Target, the SUMO-conjugating enzyme UBC9 from Ecdysozoa: MTSLASTRLMQERRIWRKNHPFGFVAVPRKNSDGTLNLMIWDCAIPGKENTNWEGGLYRLTMEFKQEYPDVPPKCKFDPPIFHPNIYPSGTVCLSLLDERKDWNCRLTIGEILLGIQQLLTNPNNEDPAQSEAFQIFKSDINLYSKKVKEQAARFQRDIVLKQMNM

Starting design, a 69-residue minibinder: MSPSDPNARLVSLKVYEREDHLEVVVRYRDDDGSGVLTVLIKFDDGDDEGTDRNLLYLQRVLERGERNQ

Predicted complex (target, then binder):
Amino acid sequence: MTSLASTRLMQERRIWRKNHPFGFVAVPRKNSDGTLNLMIWDCAIPGKENTNWEGGLYRLTMEFKQEYPDVPPKCKFDPPIFHPNIYPSGTVCLSLLDERKDWNCRLTIGEILLGIQQLLTNPNNEDPAQSEAFQIFKSDINLYSKKVKEQAARFQRDIVLKQMNM
Amino acid sequence: MSPSDPNARLVSLKVYEREDHLEVVVRYRDDDGSGVLTVLIKFDDGDDEGTDRNLLYLQRVLERGERNQ
């Protein structure tokens, strides 16, 4: 139901504004007329401390369908990132975001974003989404680590926050 | 109007972000389709019980034009 998605997303916005993980960003997109588009959220996920992802802030969008929360949002890194389970389009391949697998209508936006952060540091060998990153991850872990560090340097937190007007 | 289409009467739903609350403006057709009704619902950031009640009210308005029920 259209009304169910909208009311759930207003509740999710309230939950997020009261408390959210440090360094994460999640805000509904504003329309040109100044109203909120609750169906598209502009988000950012920080790289975990003490990992090769540290120091990076990775922008993604969450796009909700009218069937939400019965179906998961489509989560897409924009720009796309180097990672074995992220499609070249930027779309996240994760069982948590698959209605046939581990999607649960009670998951909060915070829990989704934390799950995606966990995926960044723990690639799934069974879900190749991007051939370059997946092959490097399997065959040359030192090169993989180097490419992740170089990526974190390109998406430094302060630079990305400025790009998001934060 | 389709009996199974919950959005058959919905004309627009707009959400305005204010300093300390949201304002939701719902416009929908009345039962006979001759007019458009407007409902404004306020969601105060600091009033959890009021917000819960107003979320339920908003859902009822969107499902059936709750004012007519």

The site centres on a helical stretch of the target, running from small polar S3, S6 and T7 past hydrophobic M10 to positively charged R13, R14, R17 and K18. A target loop adds D33, T35 and L36. All structures and binding outcomes here are computed, with no experimental measurement behind them. Each design is compared with the current lead, initially the starting design, and swaps carry forward only when a design takes the lead.

Binder L56, in the helix, has no lasting target contact. Does L to E at position 56 strengthen or weaken the complex?

Result: Neither, by prediction. E56 also makes no lasting contact, which probably explains the tolerance.

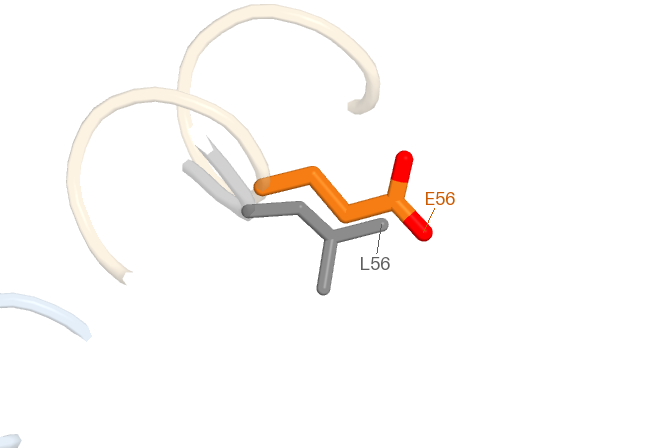
L to E at position 56, with the old side chain gray and the new orange; target residues, blue in close-ups, are too distant to appear. Throughout, dashed lines are the polar contacts of just the one model drawn; the description keeps to bonds found in a majority of the models.

Binder L62, in the helix, rests against target S3. Is it true that L to Q at position 62 would leave binding unaffected?

Result: No, predicted binding rises sharply, and this becomes the current lead. Q62 still touches target S3 and hydrogen-bonds to S6, so an amide may suit this polar patch. Shifts elsewhere could also contribute, including a new salt bridge from binder E17 to target R17.

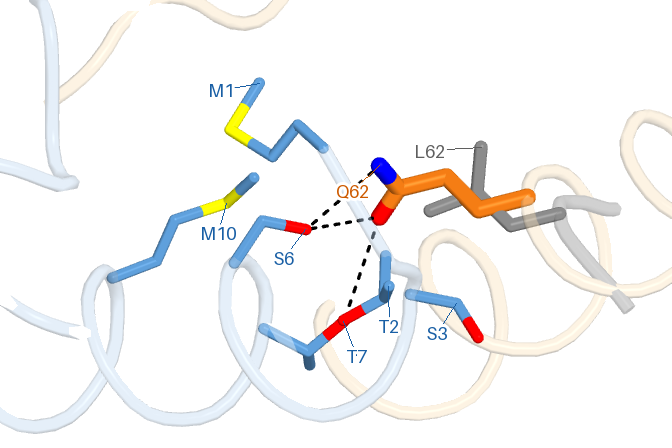
L to Q at position 62, near target S3, S6 and T7.

Binder loop residue F43 now lies against target R14 and R17, while helix residue D48 pairs with target R14. What is your best estimate for F to W at position 43 with D to Y at position 48: stronger, weaker or preserved binding?

Result: Stronger, by this estimate, and both swaps enter the current lead. W43 touches target R13, R14 and R17 and makes a backbone hydrogen bond to R14, while Y48 has no steady partner. The larger ring plausibly covers the arginines better, though this pair alone cannot assign credit.

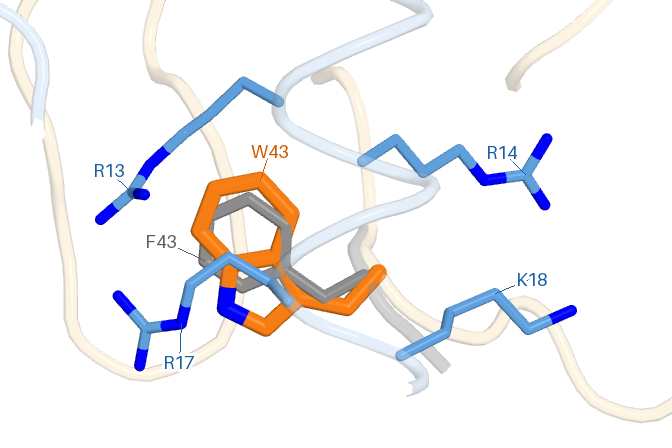
F to W at position 43, with target R13, R14, R17 and K18.

Binder I41, in the third strand, touches target R14, and helix residue L55 touches target T7. Do I to S at position 41 and L to Q at position 55 strengthen or weaken the complex?

Result: They weaken it greatly in the prediction, leaving no reliable bound arrangement. Lost hydrophobic packing at either position could be responsible.

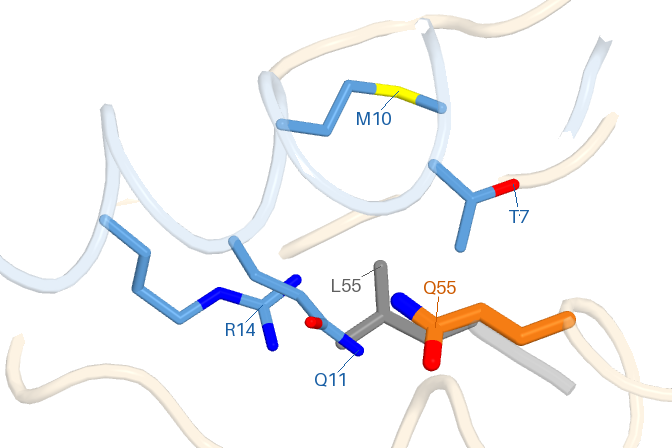
L to Q at position 55, with target T7, M10, Q11 and R14.

Binder L22, in the second strand, contacts target M10 and R13, while helix residue E66 hydrogen-bonds to the target backbone at T2 and S3. Would L to F at position 22 with E to A at position 66 leave binding unaffected?

Result: No, predicted binding drops steeply. F22 keeps its neighbours and adds target L36, while A66 touches target L4 but loses the hydrogen bonds. Crowding by the ring or the missing bonds may be the cause.

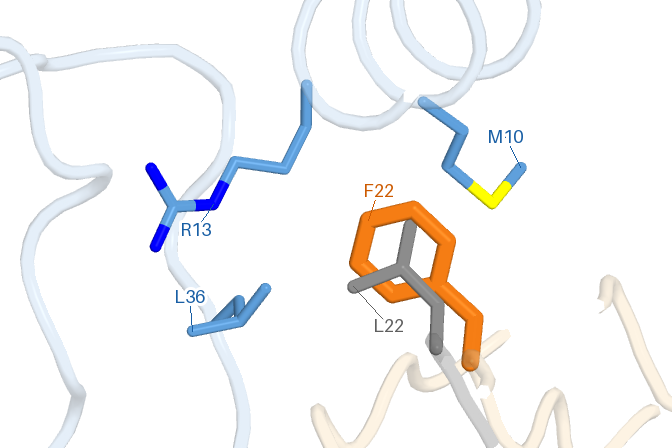
L to F at position 22, with target M10, R13 and L36.

Binder E17, in the first strand, forms salt bridges with target R13 and R17 and touches L36. Would you expect E to M at position 17 to strengthen, weaken or preserve binding?

Result: It weakens it greatly, by this estimate, and the binder cannot be placed with confidence. Uncharged methionine cannot form salt bridges, suggesting that the acid is an anchor.

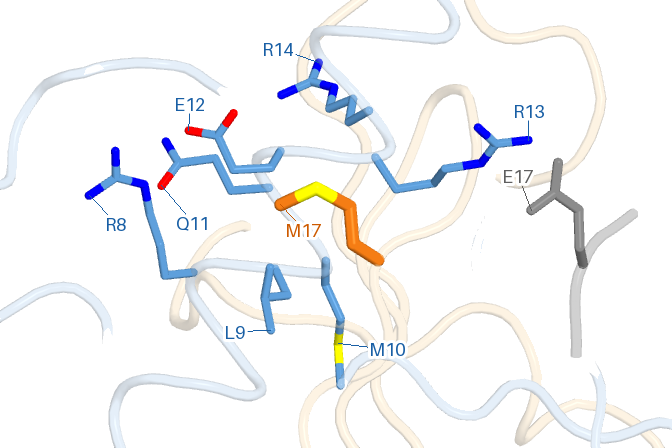
E to M at position 17, laid onto the current lead's pose, with target residues including M10, R13 and R14.

Binder E17 and W43 both engage target R13 and R17. Do E to W at position 17 and W to Q at position 43 strengthen or weaken the complex?

Result: They weaken the modelled complex severely, and no dependable pose emerges. A ring at binder position 17 apparently cannot make up for removing both the acid and the original ring.

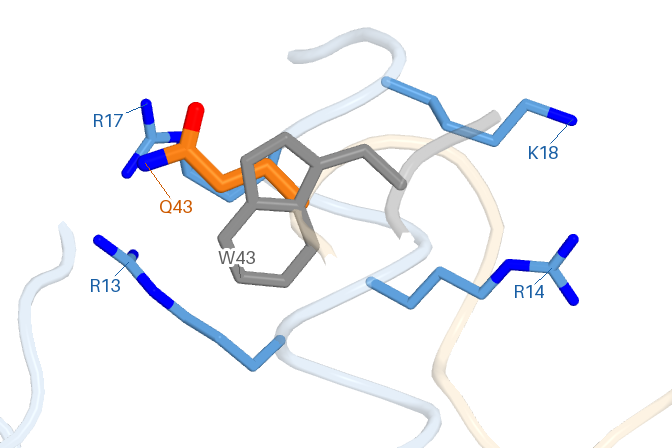
W to Q at position 43, laid onto the current lead's pose, with target R13, R14, R17 and K18.

Binder L58, in the helix, sits against target M10. Is it true that L to R at position 58 would leave binding unaffected?

Result: No, predicted binding falls sharply. R58 holds no lasting contact, and binder W43 loses its backbone hydrogen bond. A long, charged side chain is probably a poor partner for methionine.

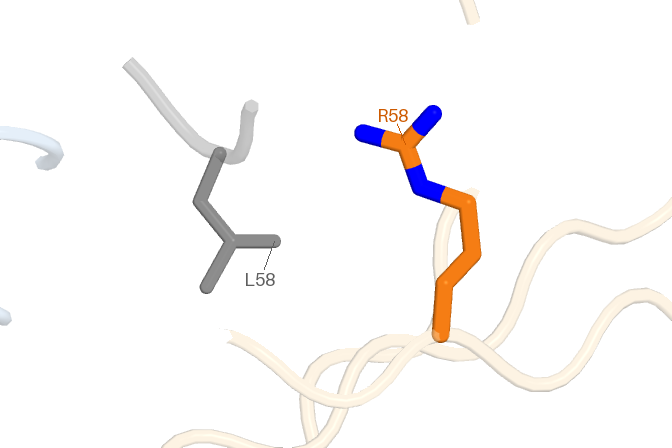
L to R at position 58, with the old binder laid onto the new pose and no target residue near enough to draw.

Binder E17 pairs with target R13 and R17, and binder L22 touches target M10 and R13. What is your estimate for E to R at position 17 with L to F at position 22: stronger, weaker or preserved binding?

Result: Far weaker, by this estimate, with no trustworthy placement. Repulsion between arginines is plausible, but F22 may share the blame.

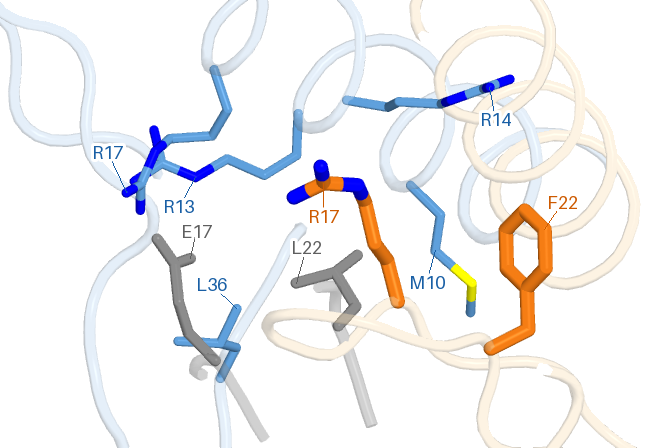
E to R at position 17 and L to F at position 22, laid onto the current lead's pose, near target M10, R13 and R17.

Binder W43 spans target R13, R14 and R17, and helix residue T51 touches target R14. Do W to F at position 43 and T to D at position 51 strengthen or weaken the complex?

Result: They weaken it greatly, as computed. D51 gains a salt bridge with target R14, but F43 loses target R13 and the backbone hydrogen bond. The smaller ring may cost more than the charge pair returns, or D51 may itself fit poorly.

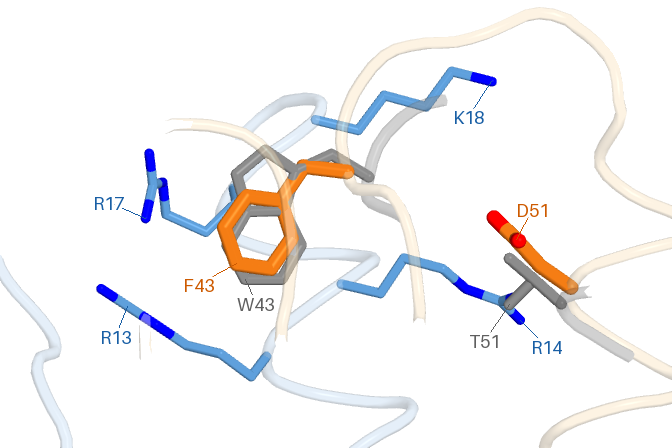
W to F at position 43 and T to D at position 51, with target R13, R14, R17 and K18.

Binder W43 covers those same three target arginines. Would W to Q at position 43, alone, leave binding unaffected?

Result: No, predicted binding drops a long way. Q43 touches target R14 and R17 and hydrogen-bonds to the R14 backbone, but misses R13. Binder E17 also loses its bridge to target R17. Tryptophan's broad face seems to matter more than a hydrogen bond.

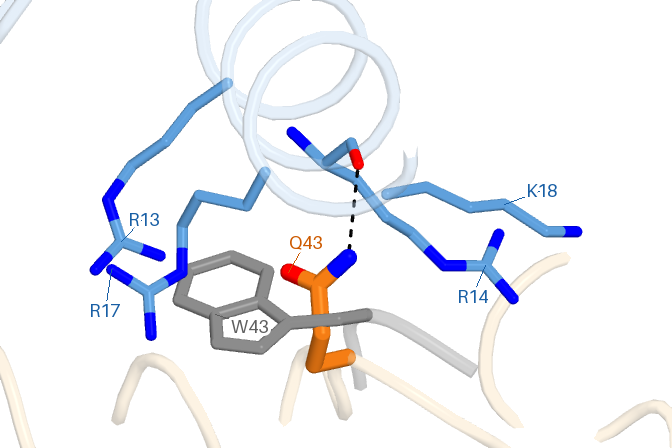
W to Q at position 43, with target R13, R14, R17 and K18.

Binder E19, in a loop, hydrogen-bonds through its backbone to target R17. Would you expect E to K at position 19 to strengthen, weaken or preserve binding?

Result: It preserves it, by this estimate, and the current lead stays. K19 keeps the backbone bond, which likely explains why reversing the charge matters little.

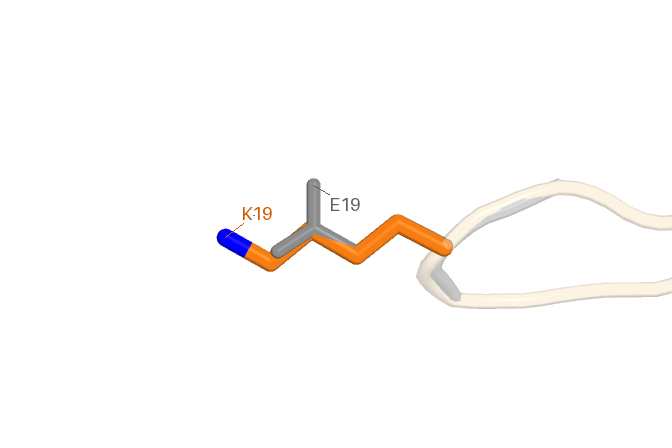
E to K at position 19, with no target residue near enough to draw.

Binder Y48 has no steady partner, while Q62 hydrogen-bonds to target S6 and T7. Do Y to D at position 48 and Q to L at position 62 strengthen or weaken the complex?

Result: They strengthen it, by prediction, and this becomes the current lead. D48 forms salt bridges with target R14 and K18, and L62 returns to target S3. Since glutamine helped earlier, the restored acid may outweigh its loss, or glutamine may matter less alongside binder W43.

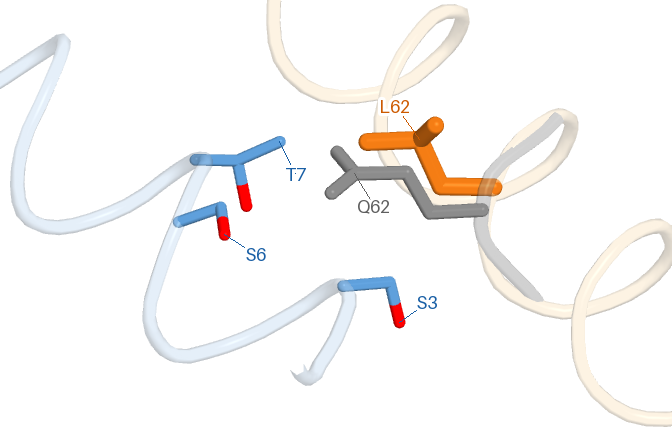
Q to L at position 62, with target S3, S6 and T7.

Binder loop residue D44 touches target K18, and binder L58 now contacts target T7 and M10. Is it true that D to T at position 44 with L to H at position 58 would leave binding unaffected?

Result: No, computed binding drops heavily. T44 only grazes target R14 and K18, and H58 has no lasting contact. Lost leucine packing would fit the earlier arginine result, though the two swaps are not separated.

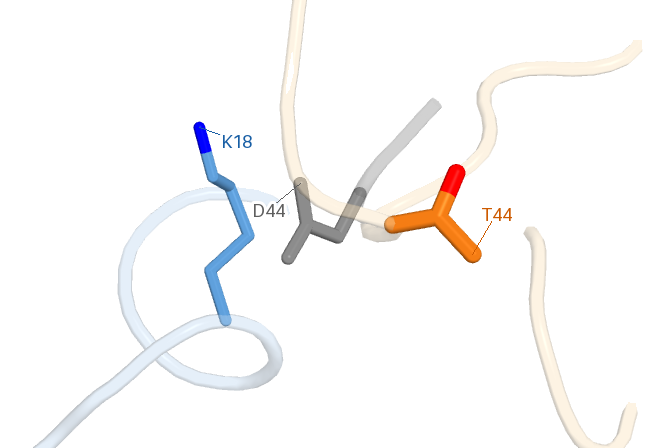
D to T at position 44, with target K18.

Binder V15, in the first strand, bonds backbone to backbone with target L36 and nestles against L36 and L38. Binder D48 pairs with target R14 and K18. Would you estimate that V to S at position 15 with D to E at position 48 strengthens, weakens or preserves binding?

Result: Weakens, by this estimate. E48 keeps both bridges, and S15 keeps the backbone bond but loses the leucine contacts. That loss is a likely cause, although the longer acid could contribute.

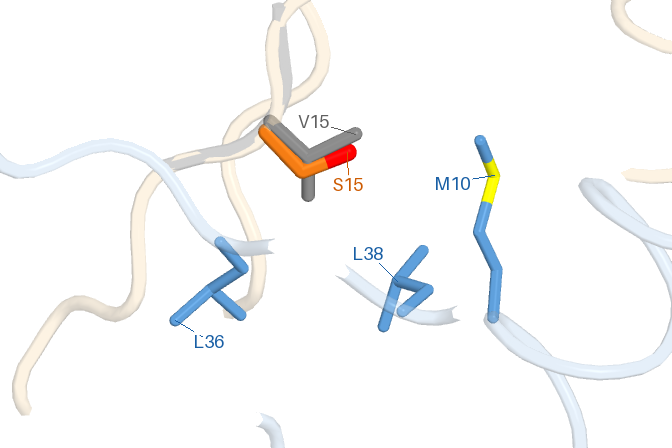
V to S at position 15, with target M10, L36 and L38.

Binder W43 lies across the three target arginines, and binder D44 meets target K18. Do W to F at position 43 and D to N at position 44 strengthen or weaken the complex?

Result: They weaken the predicted complex greatly. F43 touches target M10 instead of the arginines, and N44 has no steady partner. This again suggests a need for the larger ring, though the lost charge may also count.

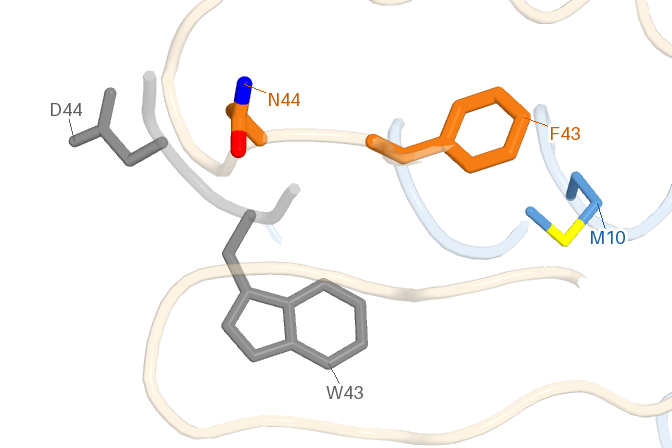
W to F at position 43 and D to N at position 44, with the old binder laid onto the new pose, near target M10.

Binder L58 fits against target T7 and M10. Would L to F at position 58 leave binding unaffected?

Result: No, predicted binding falls steeply. F58 keeps target M10 but loses T7, and binder L55 loses its contact with target M10. Shape appears to matter here as well as hydrophobicity.

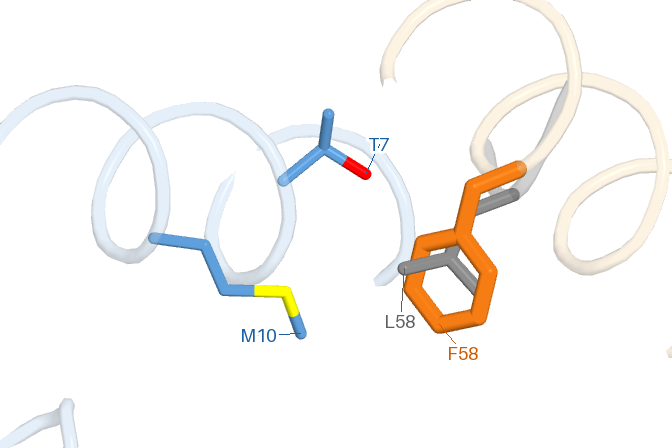
L to F at position 58, with target T7 and M10.

Binder V24, in the second strand, touches target M10, and helix residue Q59 touches target S3 and T7. What is your best estimate for V to I at position 24 with Q to S at position 59: stronger, weaker or preserved binding?

Result: Preserved, by this estimate, so the current lead stays. I24 retains target M10 and S59 retains target T7, apparently conserving enough of the packing.

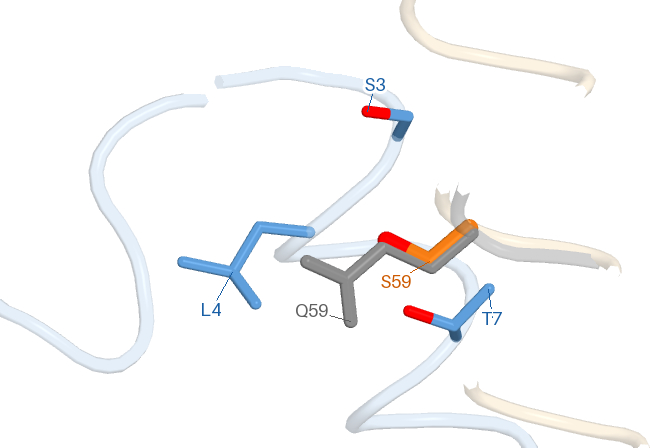
Q to S at position 59, with target S3, L4 and T7.

Binder I41 leans on target R14, and binder L58 on target T7 and M10. Do I to K at position 41 and L to E at position 58 strengthen or weaken the complex?

Result: They weaken it severely in the prediction, with no convincing bound pose. Lysine may be repelled by target R14, and glutamate probably suits target M10 poorly.

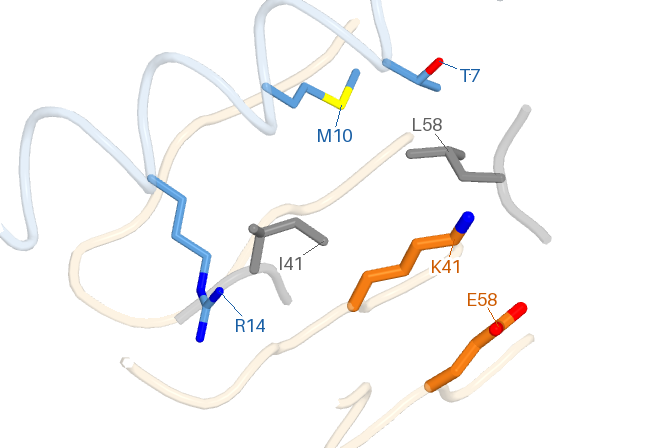
I to K at position 41 and L to E at position 58, laid onto the current lead's pose, with target T7, M10 and R14.

The best design overall is the lead that restores binder D48 and L62: MSPSDPNARLVSLKVYEREDHLEVVVRYRDDDGSGVLTVLIKWDDGDDEGTDRNLLYLQRVLERGERNQ

It differs from the start only by F to W at position 43, so that swap accounts for its far stronger predicted binding.

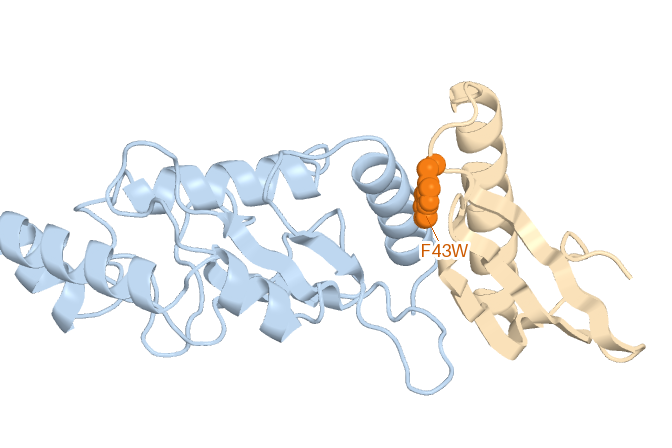
The final complex, with the target pale blue, the binder pale orange and the side chain from F to W at position 43 as orange spheres.

The predictions favor a binder that meets the target's basic patch with a broad ring and well-placed acids: W43 across target R13, R14 and R17, and E17 paired with target R13 and R17. Binder D48, facing target R14 and K18, also looks useful, though it is never changed alone. Beside this patch, they favor leucine at binder position 58, against target T7 and M10. Paired swaps suggest, less firmly, keeping binder V15, L22, I41 and L55 aliphatic and retaining D44, T51 and E66.

Binder positions 19, 24, 56 and 59 tolerate the swaps tried, and the value of glutamine at 62 may depend on the rest of the design. The predictions disfavor a smaller side chain at binder position 43, loss of the acid at 17, and a charged or aromatic residue at 58.